Mutating a Minibinder Against an Actinomycete Biotin Ligase

The target was biotin--[biotin carboxyl-carrier protein] ligase from Actinomycetes.

Target sequence: MTAATASSPGDPGPSGTSRPPLDASALERALVRPGGLWRTVEVLPEVGSTNSELLERAGAGEPAGVVLATDHQTAGRGRLDRGFATPARAALTLSVLVRPATSPARLGWLPLLMGVAAVRTLRGGPGVPAVLKWPNDVLAADSEHKLAGILSEAAFPHAQPSGGAGGAGVGVVIGIGLNVAQRRDELPVETATSLALCGAPGADRQRLAEALPEEFEALYSAWSAVGGDAAASGLAEEYRACCTTLGRRVRVHLPGGRELHGEATGVDAEGRLALRADTGEEHLLSAGDIVHLRPAGT

Starting binder sequence: MIEEYAKLAVLSFLGNGNNLSNVKQFLDYYGIKDLDEAVELLASAAADVFDEEEVKEEFKKKFKKYLEKEEK

Predicted complex (target, then binder):
């Protein structure tokens, strides 16, 4: 017989760090302002996926300006059919719904914009140096281990207006899962990390939940004001400064087992990666799984 | 334009975790009911990332299976 002490449900982690739930009322007070972008702020104690939930609501006509967060995502979605598993109250998991008036050719910038918002948030509050890996990853700058994943999806209305323009048009849901309090044994892979493991064990999910949508709003408003032109809004310059993929040799994994090797040279007006392949061929890529082949700055 | 949204839908399907309901929502929004028409549009829209014939085969296989599950 072993006299093991069993943990109660909801206990803080072994380090003694509390994992309180998000406070929806405080979040709403922080984010909802007259004339601001955010209209509706919700926290679900648990949900399959915040992106999936908002996509269903957007299809049913939900207006822009929603922030939907959860304490526990049970069926999170990642790129290339990878799950995004996380313990309850360890990550900041949220999605936002916007309905940009821009050309759909500009929408590729939205996941990159969320990445810049995340970098601003992490450098500002917890003081964690973060960089971006095109197109969807937030990395700790020193280890290049993944702190967050971003997933942007178009939201198509269920009902096609038959003769009017009264229905909502196509929207965009942008979700982010940011690792905050996870211990090493709570992370799914060795190349993942958390703010707690990056020297910020006191990082506060509530303050991050308040800061991140505010940073997104600032970037999104500037970008929208110039018709989604990332160069004109300053977004493209800020992204280049944050993106460690640019200027590096990379291997790009494409669907069907295809690979490209070359140098990542820039990001175009649509948010596509410019790649100069080793064959000399130039590519513009809307997606791909990037592997950095040399350290930053070499 | 429809081609740019088609690319976003293919990225949801092949790049963003097999979100087949998002592809169905795209097709319903534009009133595309013919599977062959859908396949041609989706394959050409994302040709910068995906091989067109592979998109056609993967889409037909996965979307057919998705529709069969919805009938149950």
């Amino acid at each position: 017989m072993t006299a093991a002490t069993a943990s109660s449900p909801g206990d803080p982690g072994p380090s003694g760090t509390s994992r309180p739930p998000l406070d929806a009322s405080a979040l709403e007070r922080a984010l909802v302002r007259p004339g601001g972008l955010w209209r509706t702020v919700e926290v679900l104690p648990e949900v399959g996926s915040t992106n999936s939930e908002l996509l269903e609501r957007a299809g049913a006509g939900e207006p822009a300006g929603v922030v939907l967060a959860t304490d526990h995502q049970t069926a999170g979605r990642g790129r290339l059919d990878r799950g995004f598993a996380t313990p309850a109250r360890a990550a900041l998991t949220l999605s936002v719904l916007v309905r940009p008036a821009t050309s759909p050719a500009r929408l590729g910038w939205l996941p990159l914009l969320m990445g810049v918002a995340a970098v601003r948030t992490l450098r500002g509050g917890p003081g964690v140096p973060a960089v971006l890996k095109w197109p969807n990853d937030v990395l700790a700058a020193d280890s290049e281990h993944k702190l967050a994943g971003i997933l942007s999806e178009a939201a198509f209305p269920h009902a096609q207006p038959s003769g009017g323009a009264g229905g909502a048009g196509v929207g965009v849901v942008i979700g982010i899962g940011l690792n905050v309090a996870q211990r090493r044994d709570e992370l799914p892979v060795e190349t993942a990390t958390s703010l707690a493991l990056c020297g910020a064990p006191g990082a506060d999910r509530q303050r991050l939940a308040e800061a991140l949508p505010e940073e997104f709003e600032a970037l999104y408003s500037a970008w929208s004001a110039v018709g989604g032109d990332a160069a004109a809004s300053g977004l493209a310059e800020e992204y280049r400064a944050c993106c460690t993929t640019l200027g590096r040799r990379v291997r790009v994994h494409l669907p069907g087992g295809r690979e490209l090797h070359g140098e990542a040279t820039g990001v175009d007006a649509e948010g596509r990666l410019a790649l100069r392949a080793d064959t000399g061929e130039e590519h513009l890529l809307s997606a791909g799984d990037i592997v950095h082949l040399r350290p930053a700055g070499t | 334009m429809i081609e740019e949204y088609a690319k976003l839908a293919v990225l949801s399907f092949l790049g963003n975790g097999n979100n087949l309901s998002n592809v169905k929502q795209f097709l319903d929004y534009y009133g595309i009911k013919d599977l062959d028409e859908a396949v041609e549009l989706l394959a050409s829209a994302a040709a910068d990332v995906f091989d067109e014939e592979e998109v056609k085969e993967e889409f037909k296989k996965k979307f057919k299976k998705y529709l069969e599950k919805e009938e149950k």

Every structure was computed, and every effect came from comparing predicted interfaces rather than from measurement.

1. Lysine in place of Tyr5, glutamate in place of Lys7, arginine in place of Gly15 and methionine in place of Phe26 amounted to a large predicted downgrade from the template (the best design so far, here the starting binder). Arg15 gained a hydrogen bond to the target's Ser286 backbone, but the binder shifted and lost the packing of Tyr5 against target Pro104, Phe156 and Val170. A charged, flexible lysine probably suited that nonpolar patch poorly.

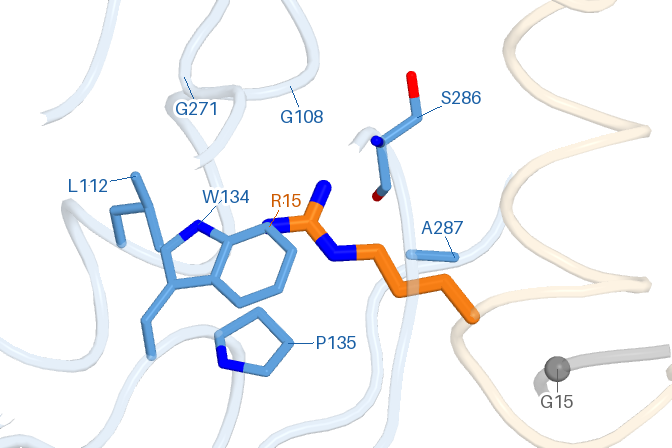
Arginine (orange) in place of Gly15 (gray), with target residues including Trp134, Ser286 and Ala287 in blue. These views use one predicted model apiece and draw its polar contacts as dashes; some don't hold up in repeat predictions, and the text doesn't count them.

2. The predicted effect of arginine in place of Glu4, phenylalanine in place of Leu11, threonine in place of Asn16 and lysine in place of Asn22 was severely detrimental. In the template, Asn16 and Asn22 had hydrogen-bonded to target Arg77 and Ala154, respectively. The new design could not be placed reliably on the target, so its contacts offered no explanation.

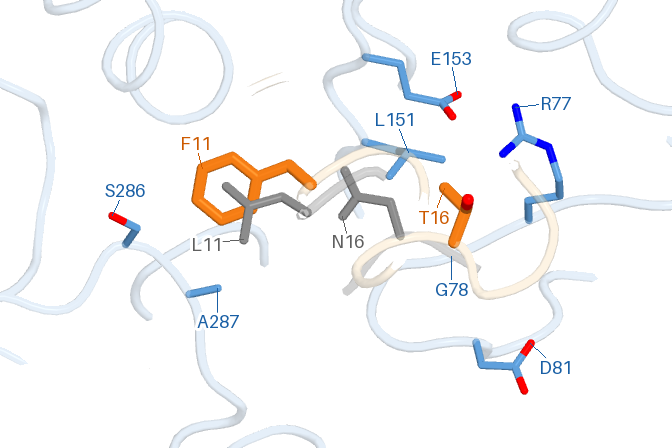
Threonine in place of Asn16 and phenylalanine in place of Leu11, with target Arg77, Leu151 and Ala287.

3. Introduced into the template, serine in place of Asn18, histidine in place of Phe26, glutamate in place of Asp48 and leucine in place of Asp51 produced a large loss in modelled binding. Leu51 found target Leu254 and Leu285, but the binder moved and gave up hydrogen bonds to target Ser286, Glu153 and Ala154. The added contacts apparently could not replace these polar anchors.

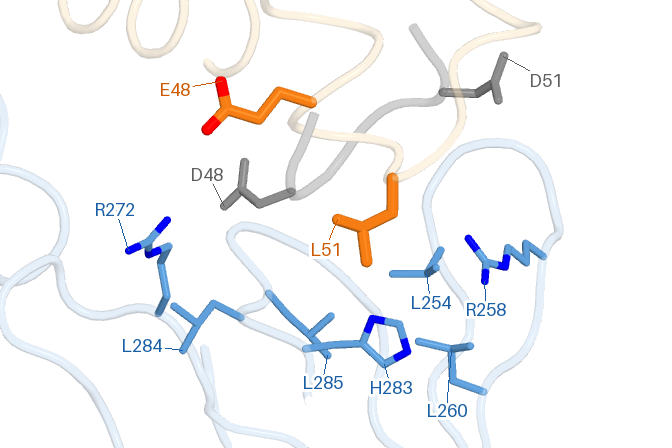
Leucine in place of Asp51 and glutamate in place of Asp48, with target Leu254, Arg272 and Leu285 and the old binder overlaid on the new pose.

4. Carrying valine in place of Tyr5, the binder was predicted to bind worse than the template. Valine still lay against target Pro104 and Phe156 but fell short of Val170. This lone mutation suggested that the patch needed a side chain large enough to span it, and that being nonpolar was insufficient.

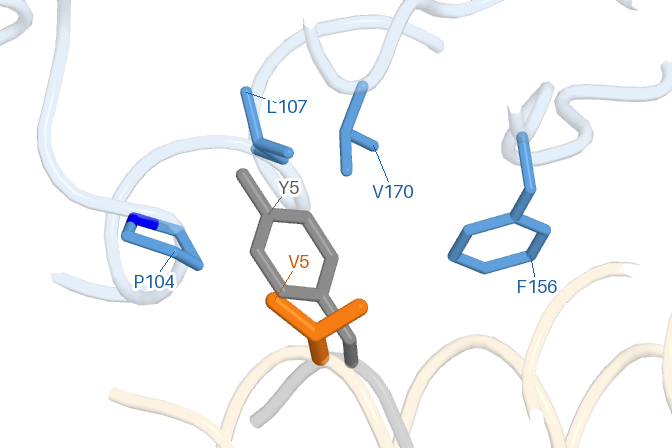
Valine in place of Tyr5, with target Pro104, Phe156 and Val170.

5. There was reason to expect that tryptophan in place of Met1 and arginine in place of Glu4 left binding about the same. Trp1 rested on target Ser103 and Pro104, and Arg4 added a salt bridge to target Glu270. Such contacts near the end of the binder's chain were perhaps too exposed to contribute much, and neither mutation was kept.

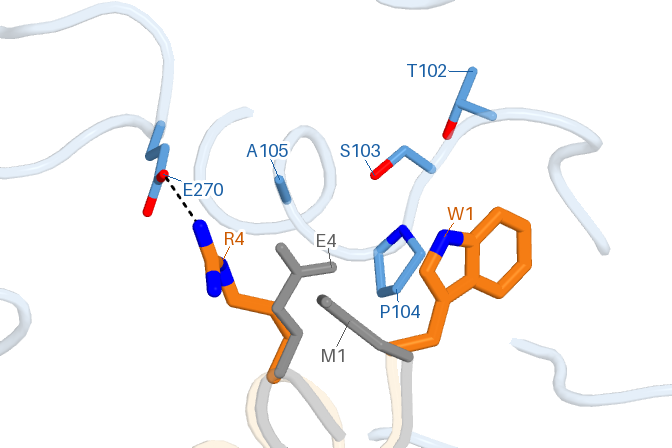
Arginine in place of Glu4 and tryptophan in place of Met1, with target Ser103, Pro104 and Glu270.

6. With phenylalanine in place of Leu14, tryptophan in place of Phe26, leucine in place of Asp48 and methionine in place of Phe50, the binder was expected to bind far less tightly. Packing against target Phe156 and Pro255 survived. Leucine, however, could not reproduce the hydrogen bonds from Asp48 to target Ser286, and the binder's Lys7 lost its bond there too, plausibly contributing to the decline.

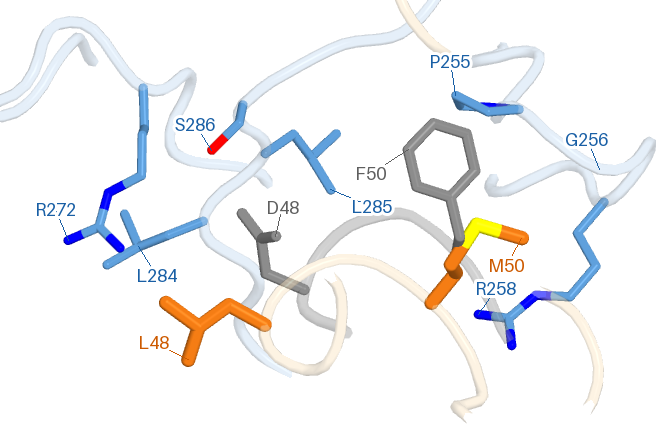
Leucine in place of Asp48 and methionine in place of Phe50, with target Pro255, Arg272 and Ser286.

7. Serine in place of Asn16, lysine in place of Ser44, glutamate in place of Asp51 and serine in place of Val55 amounted to a predicted upgrade, and this design became the template. The longer Glu51 hydrogen-bonded to the target's Leu284 backbone, and Ser55 to target Arg258. Ser16 made only slight contact and Lys44 none that persisted. The binder shifted, settling Ala9, Leu11 and Ser12 against target Phe156, Ser286 and Glu153, respectively. No one mutation could be given the credit.

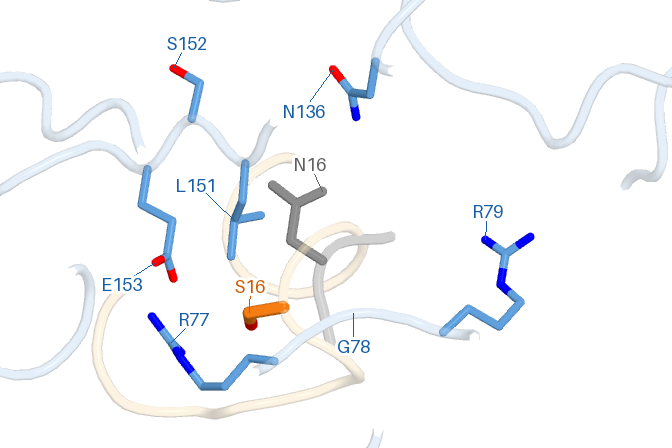
Serine in place of Asn16, with target Arg77, Leu151 and Glu153.

8. The computed effect of leucine in place of Tyr5, lysine in place of Gly15, glutamate in place of Asn19 and valine in place of Tyr29 was strongly detrimental. Glu19 formed a salt bridge with target Arg77, but neither tyrosine replacement reached target Val170, and Leu5 also lost target Pro104. Removing both rings from this patch probably outweighed the new charge pair.

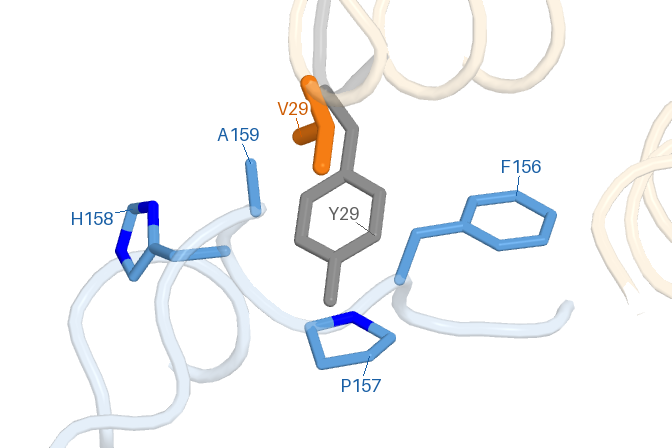
Valine in place of Tyr29, with target Phe156, Pro157 and His158 and the old binder overlaid on the new pose.

9. Introduced into the template, threonine in place of Ser12, alanine in place of Gly15, methionine in place of Phe26 and leucine in place of Phe59 produced a loss in predicted binding. The hydrogen bond from binder position 12 moved along the target backbone from Ala154 to Ser152, and Leu59 lost the contact that phenylalanine had made with target Pro255. Aromatic rings stack well on proline, so that loss may have mattered.

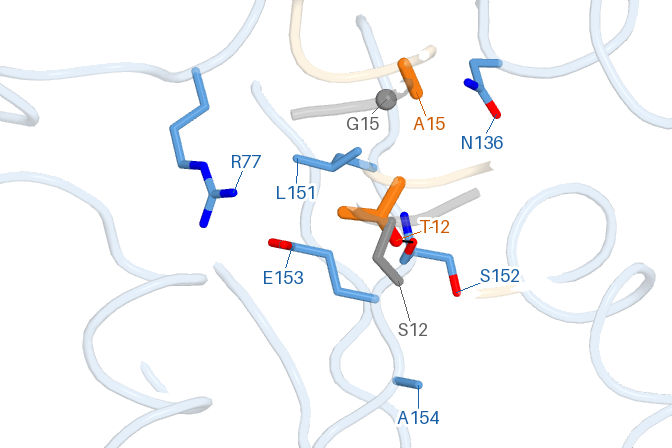
Threonine in place of Ser12 and alanine in place of Gly15, with target Leu151, Ser152 and Ala154.

10. Carrying phenylalanine in place of both Leu11 and Asp28, valine in place of Ser16 and tyrosine in place of Phe50, the binder was predicted to bind much like the template, which was retained. Tyr50 preserved the contacts with target Leu254, Pro255 and Ala287, while Val16 met target Leu151 and Phe28 lay along target His158 to Gln160. Lost hydrogen bonds to target Ser286 and Ala154 may have offset the extra packing.

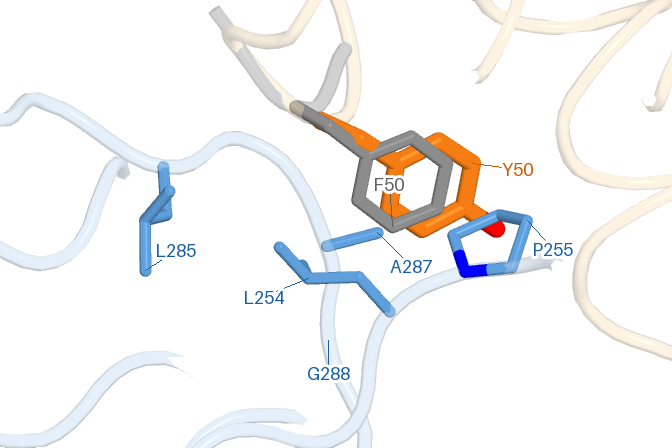
Tyrosine in place of Phe50, with target Leu254, Pro255 and Ala287.

11. There was reason to expect that asparagine in place of Gln25, glutamate in place of Asp28, lysine in place of Tyr29 and alanine in place of Val49 made binding weaker. Tyr29 had covered target Phe156, Pro157 and Val170, whereas lysine only grazed Pro157. Ala49 also lacked valine's packing against target Ser286 and Ala287. New hydrogen bonds, including one from Asn25 to target His158, apparently did not compensate.

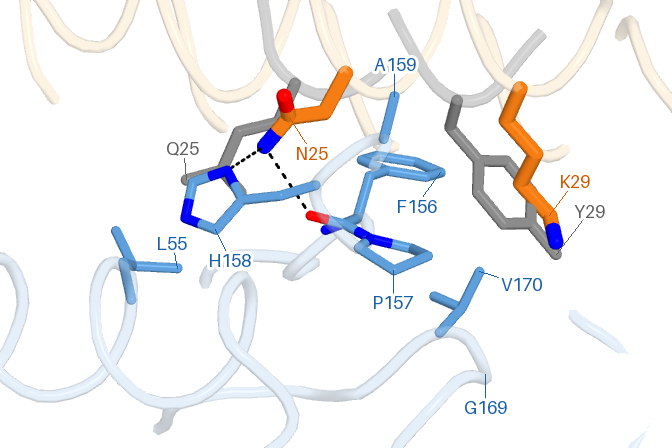
Lysine in place of Tyr29 and asparagine in place of Gln25, with target Phe156, Pro157, His158 and Val170.

12. With asparagine in place of Asp28 and tyrosine in place of Glu58, the binder was expected to bind more tightly, and both mutations entered the template. Asp28 had lacked a stable partner, but Asn28 hydrogen-bonded to the target's His158 backbone and, through its own backbone, to target Gln160. Position 58 traded a salt bridge with target Arg258 and a hydrogen bond for ring packing against target Pro255 and Gly256. Either change, or both, could have supplied the gain.

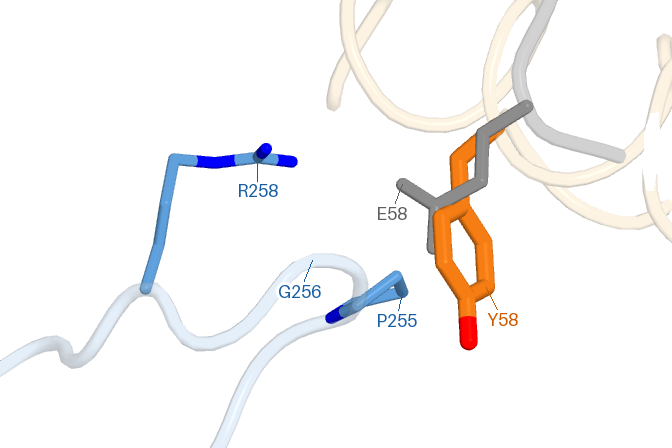
Tyrosine in place of Glu58, with target Pro255, Gly256 and Arg258.

13. Phenylalanine in place of Leu14, lysine in place of Glu51, arginine in place of Glu52 and methionine in place of Tyr58 amounted to a downgrade in predicted binding. The two glutamates had formed salt bridges with target Arg272 and Arg258. Their replacements set positive charges beside those same arginines, probably turning attraction into repulsion. Met58 also lost the contact with target Gly256.

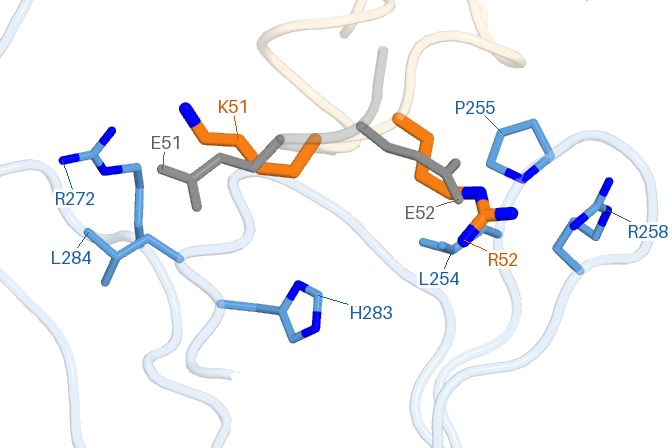
Arginine in place of Glu52 and lysine in place of Glu51, with target Arg258 and Arg272.

14. The predicted effect of serine in place of Asn22 was favorable, and this design became the template. Serine kept the hydrogen bond to the target's Ala154 backbone. Elsewhere, the binder's Ser16 settled against target Leu151, and its Gln25 bonded to the target backbone at Leu55 and Phe156. Making the same bond with a shorter side chain may have let the neighboring residues fit more closely.

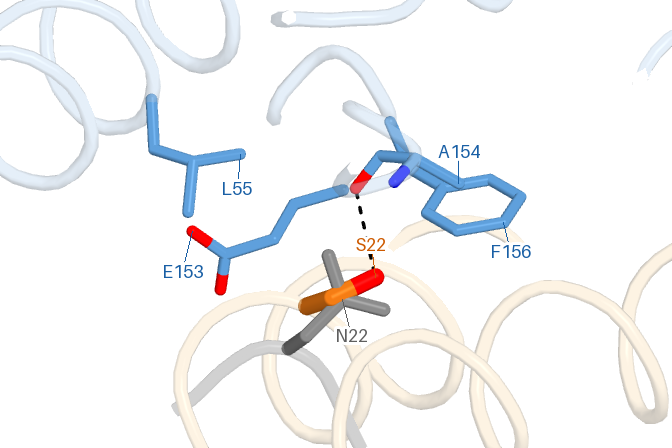
Serine in place of Asn22, with target Leu55, Ala154 and Phe156.

15. Introduced into the template, methionine in place of Asn18 produced essentially no net change in computed binding and was not kept. Neither side chain made lasting contact with the target from this loop position. The binder's Lys7 regained a hydrogen bond to target Ser286, but also returned close to the like charge of target Arg272.

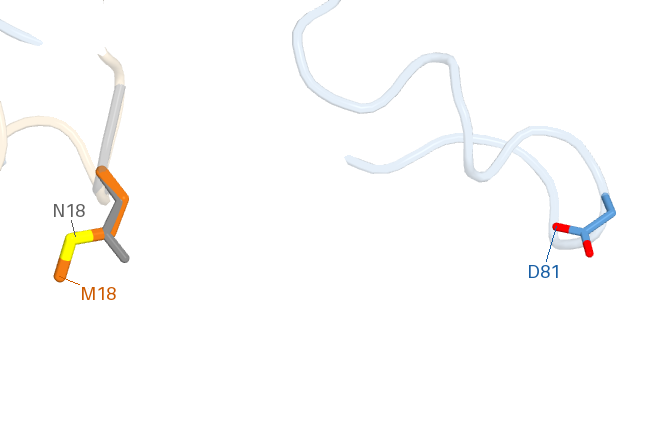
Methionine in place of Asn18, with target Asp81.

16. Carrying aspartate in place of both Met1 and Glu52, the binder was predicted to bind about as well as the template, which was retained. Asp52 preserved the salt bridge to target Arg258, suggesting that charge mattered more than length there. Asp1 only brushed target Pro104, where methionine had packed, at little apparent cost.

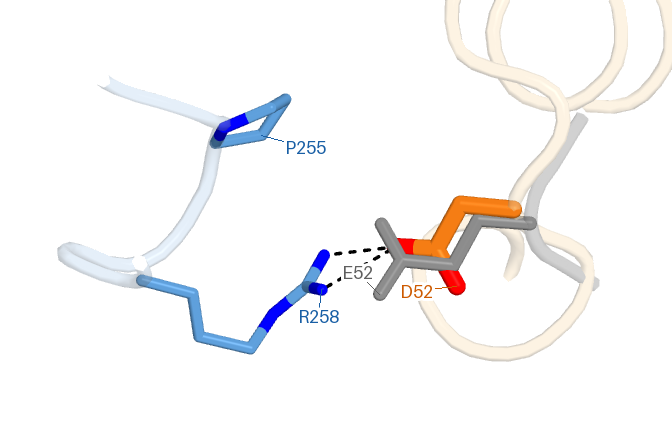
Aspartate in place of Glu52, with target Pro255 and Arg258.

17. There was reason to expect that glutamate in place of Val49 and aspartate in place of Glu52 weakened binding. Glu49 gained hydrogen bonds to target Ser286, but the binder's Phe50 came away from target Pro255 and Ala287, and its Tyr29 from target Val170. Since Asp52 kept its salt bridge and had been tolerated in design 16, Glu49 was the likelier cause.

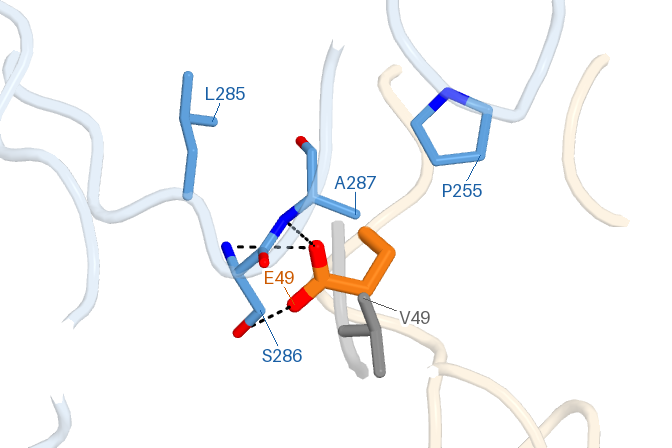
Glutamate in place of Val49, with target Pro255, Ser286 and Ala287.

Design 14 was the best overall, with a confidently modelled interface and far better predicted binding than the starting binder. It carried Ser16, Lys44, Glu51 and Ser55 from design 7, Asn28 and Tyr58 from design 12, and its own Ser22.

Final binder sequence: MIEEYAKLAVLSFLGSGNNLSSVKQFLNYYGIKDLDEAVELLAKAAADVFEEEESKEYFKKKFKKYLEKEEK

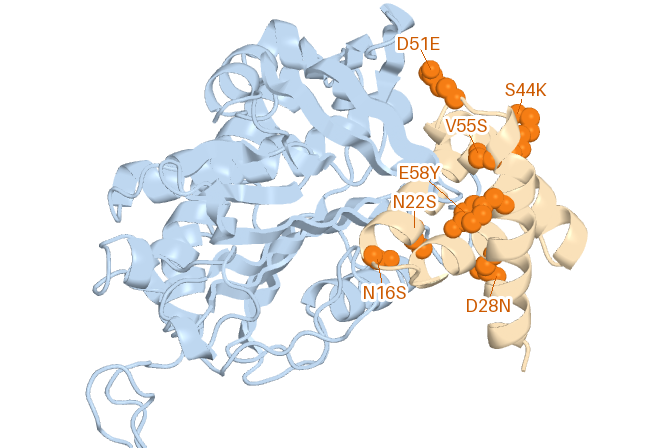
The final complex, with the target in pale blue, the binder in pale orange and side chains that differ from the start as orange spheres.

The predictions favored aromatic side chains over two nonpolar patches: binder Tyr5, Phe26 and Tyr29 around target Phe156 and its neighbors Pro104, Pro157 and Val170, and binder Phe50, Tyr58 and Phe59 around target Pro255. They also favored acidic residues at binder positions 51 and 52, facing target Arg272 and Arg258. Along the target strand from Leu151 to Ala154, the preferred binder had small serines at 12, 16 and 22, while the amides of its Gln25 and Asn28 bonded to nearby target backbone. Of these preferences, only Tyr5 and Ser22 were isolated by single mutations.

The predictions disfavored smaller or charged replacements for binder Tyr5 and Tyr29, positive charges at 51 and 52, and probably glutamate at 49. Every design that replaced the binder's Gly15 or Phe26 also fared worse, although always alongside other mutations. Added hydrogen bonds or salt bridges did not rescue predicted binding in designs that gave up a ring on either patch.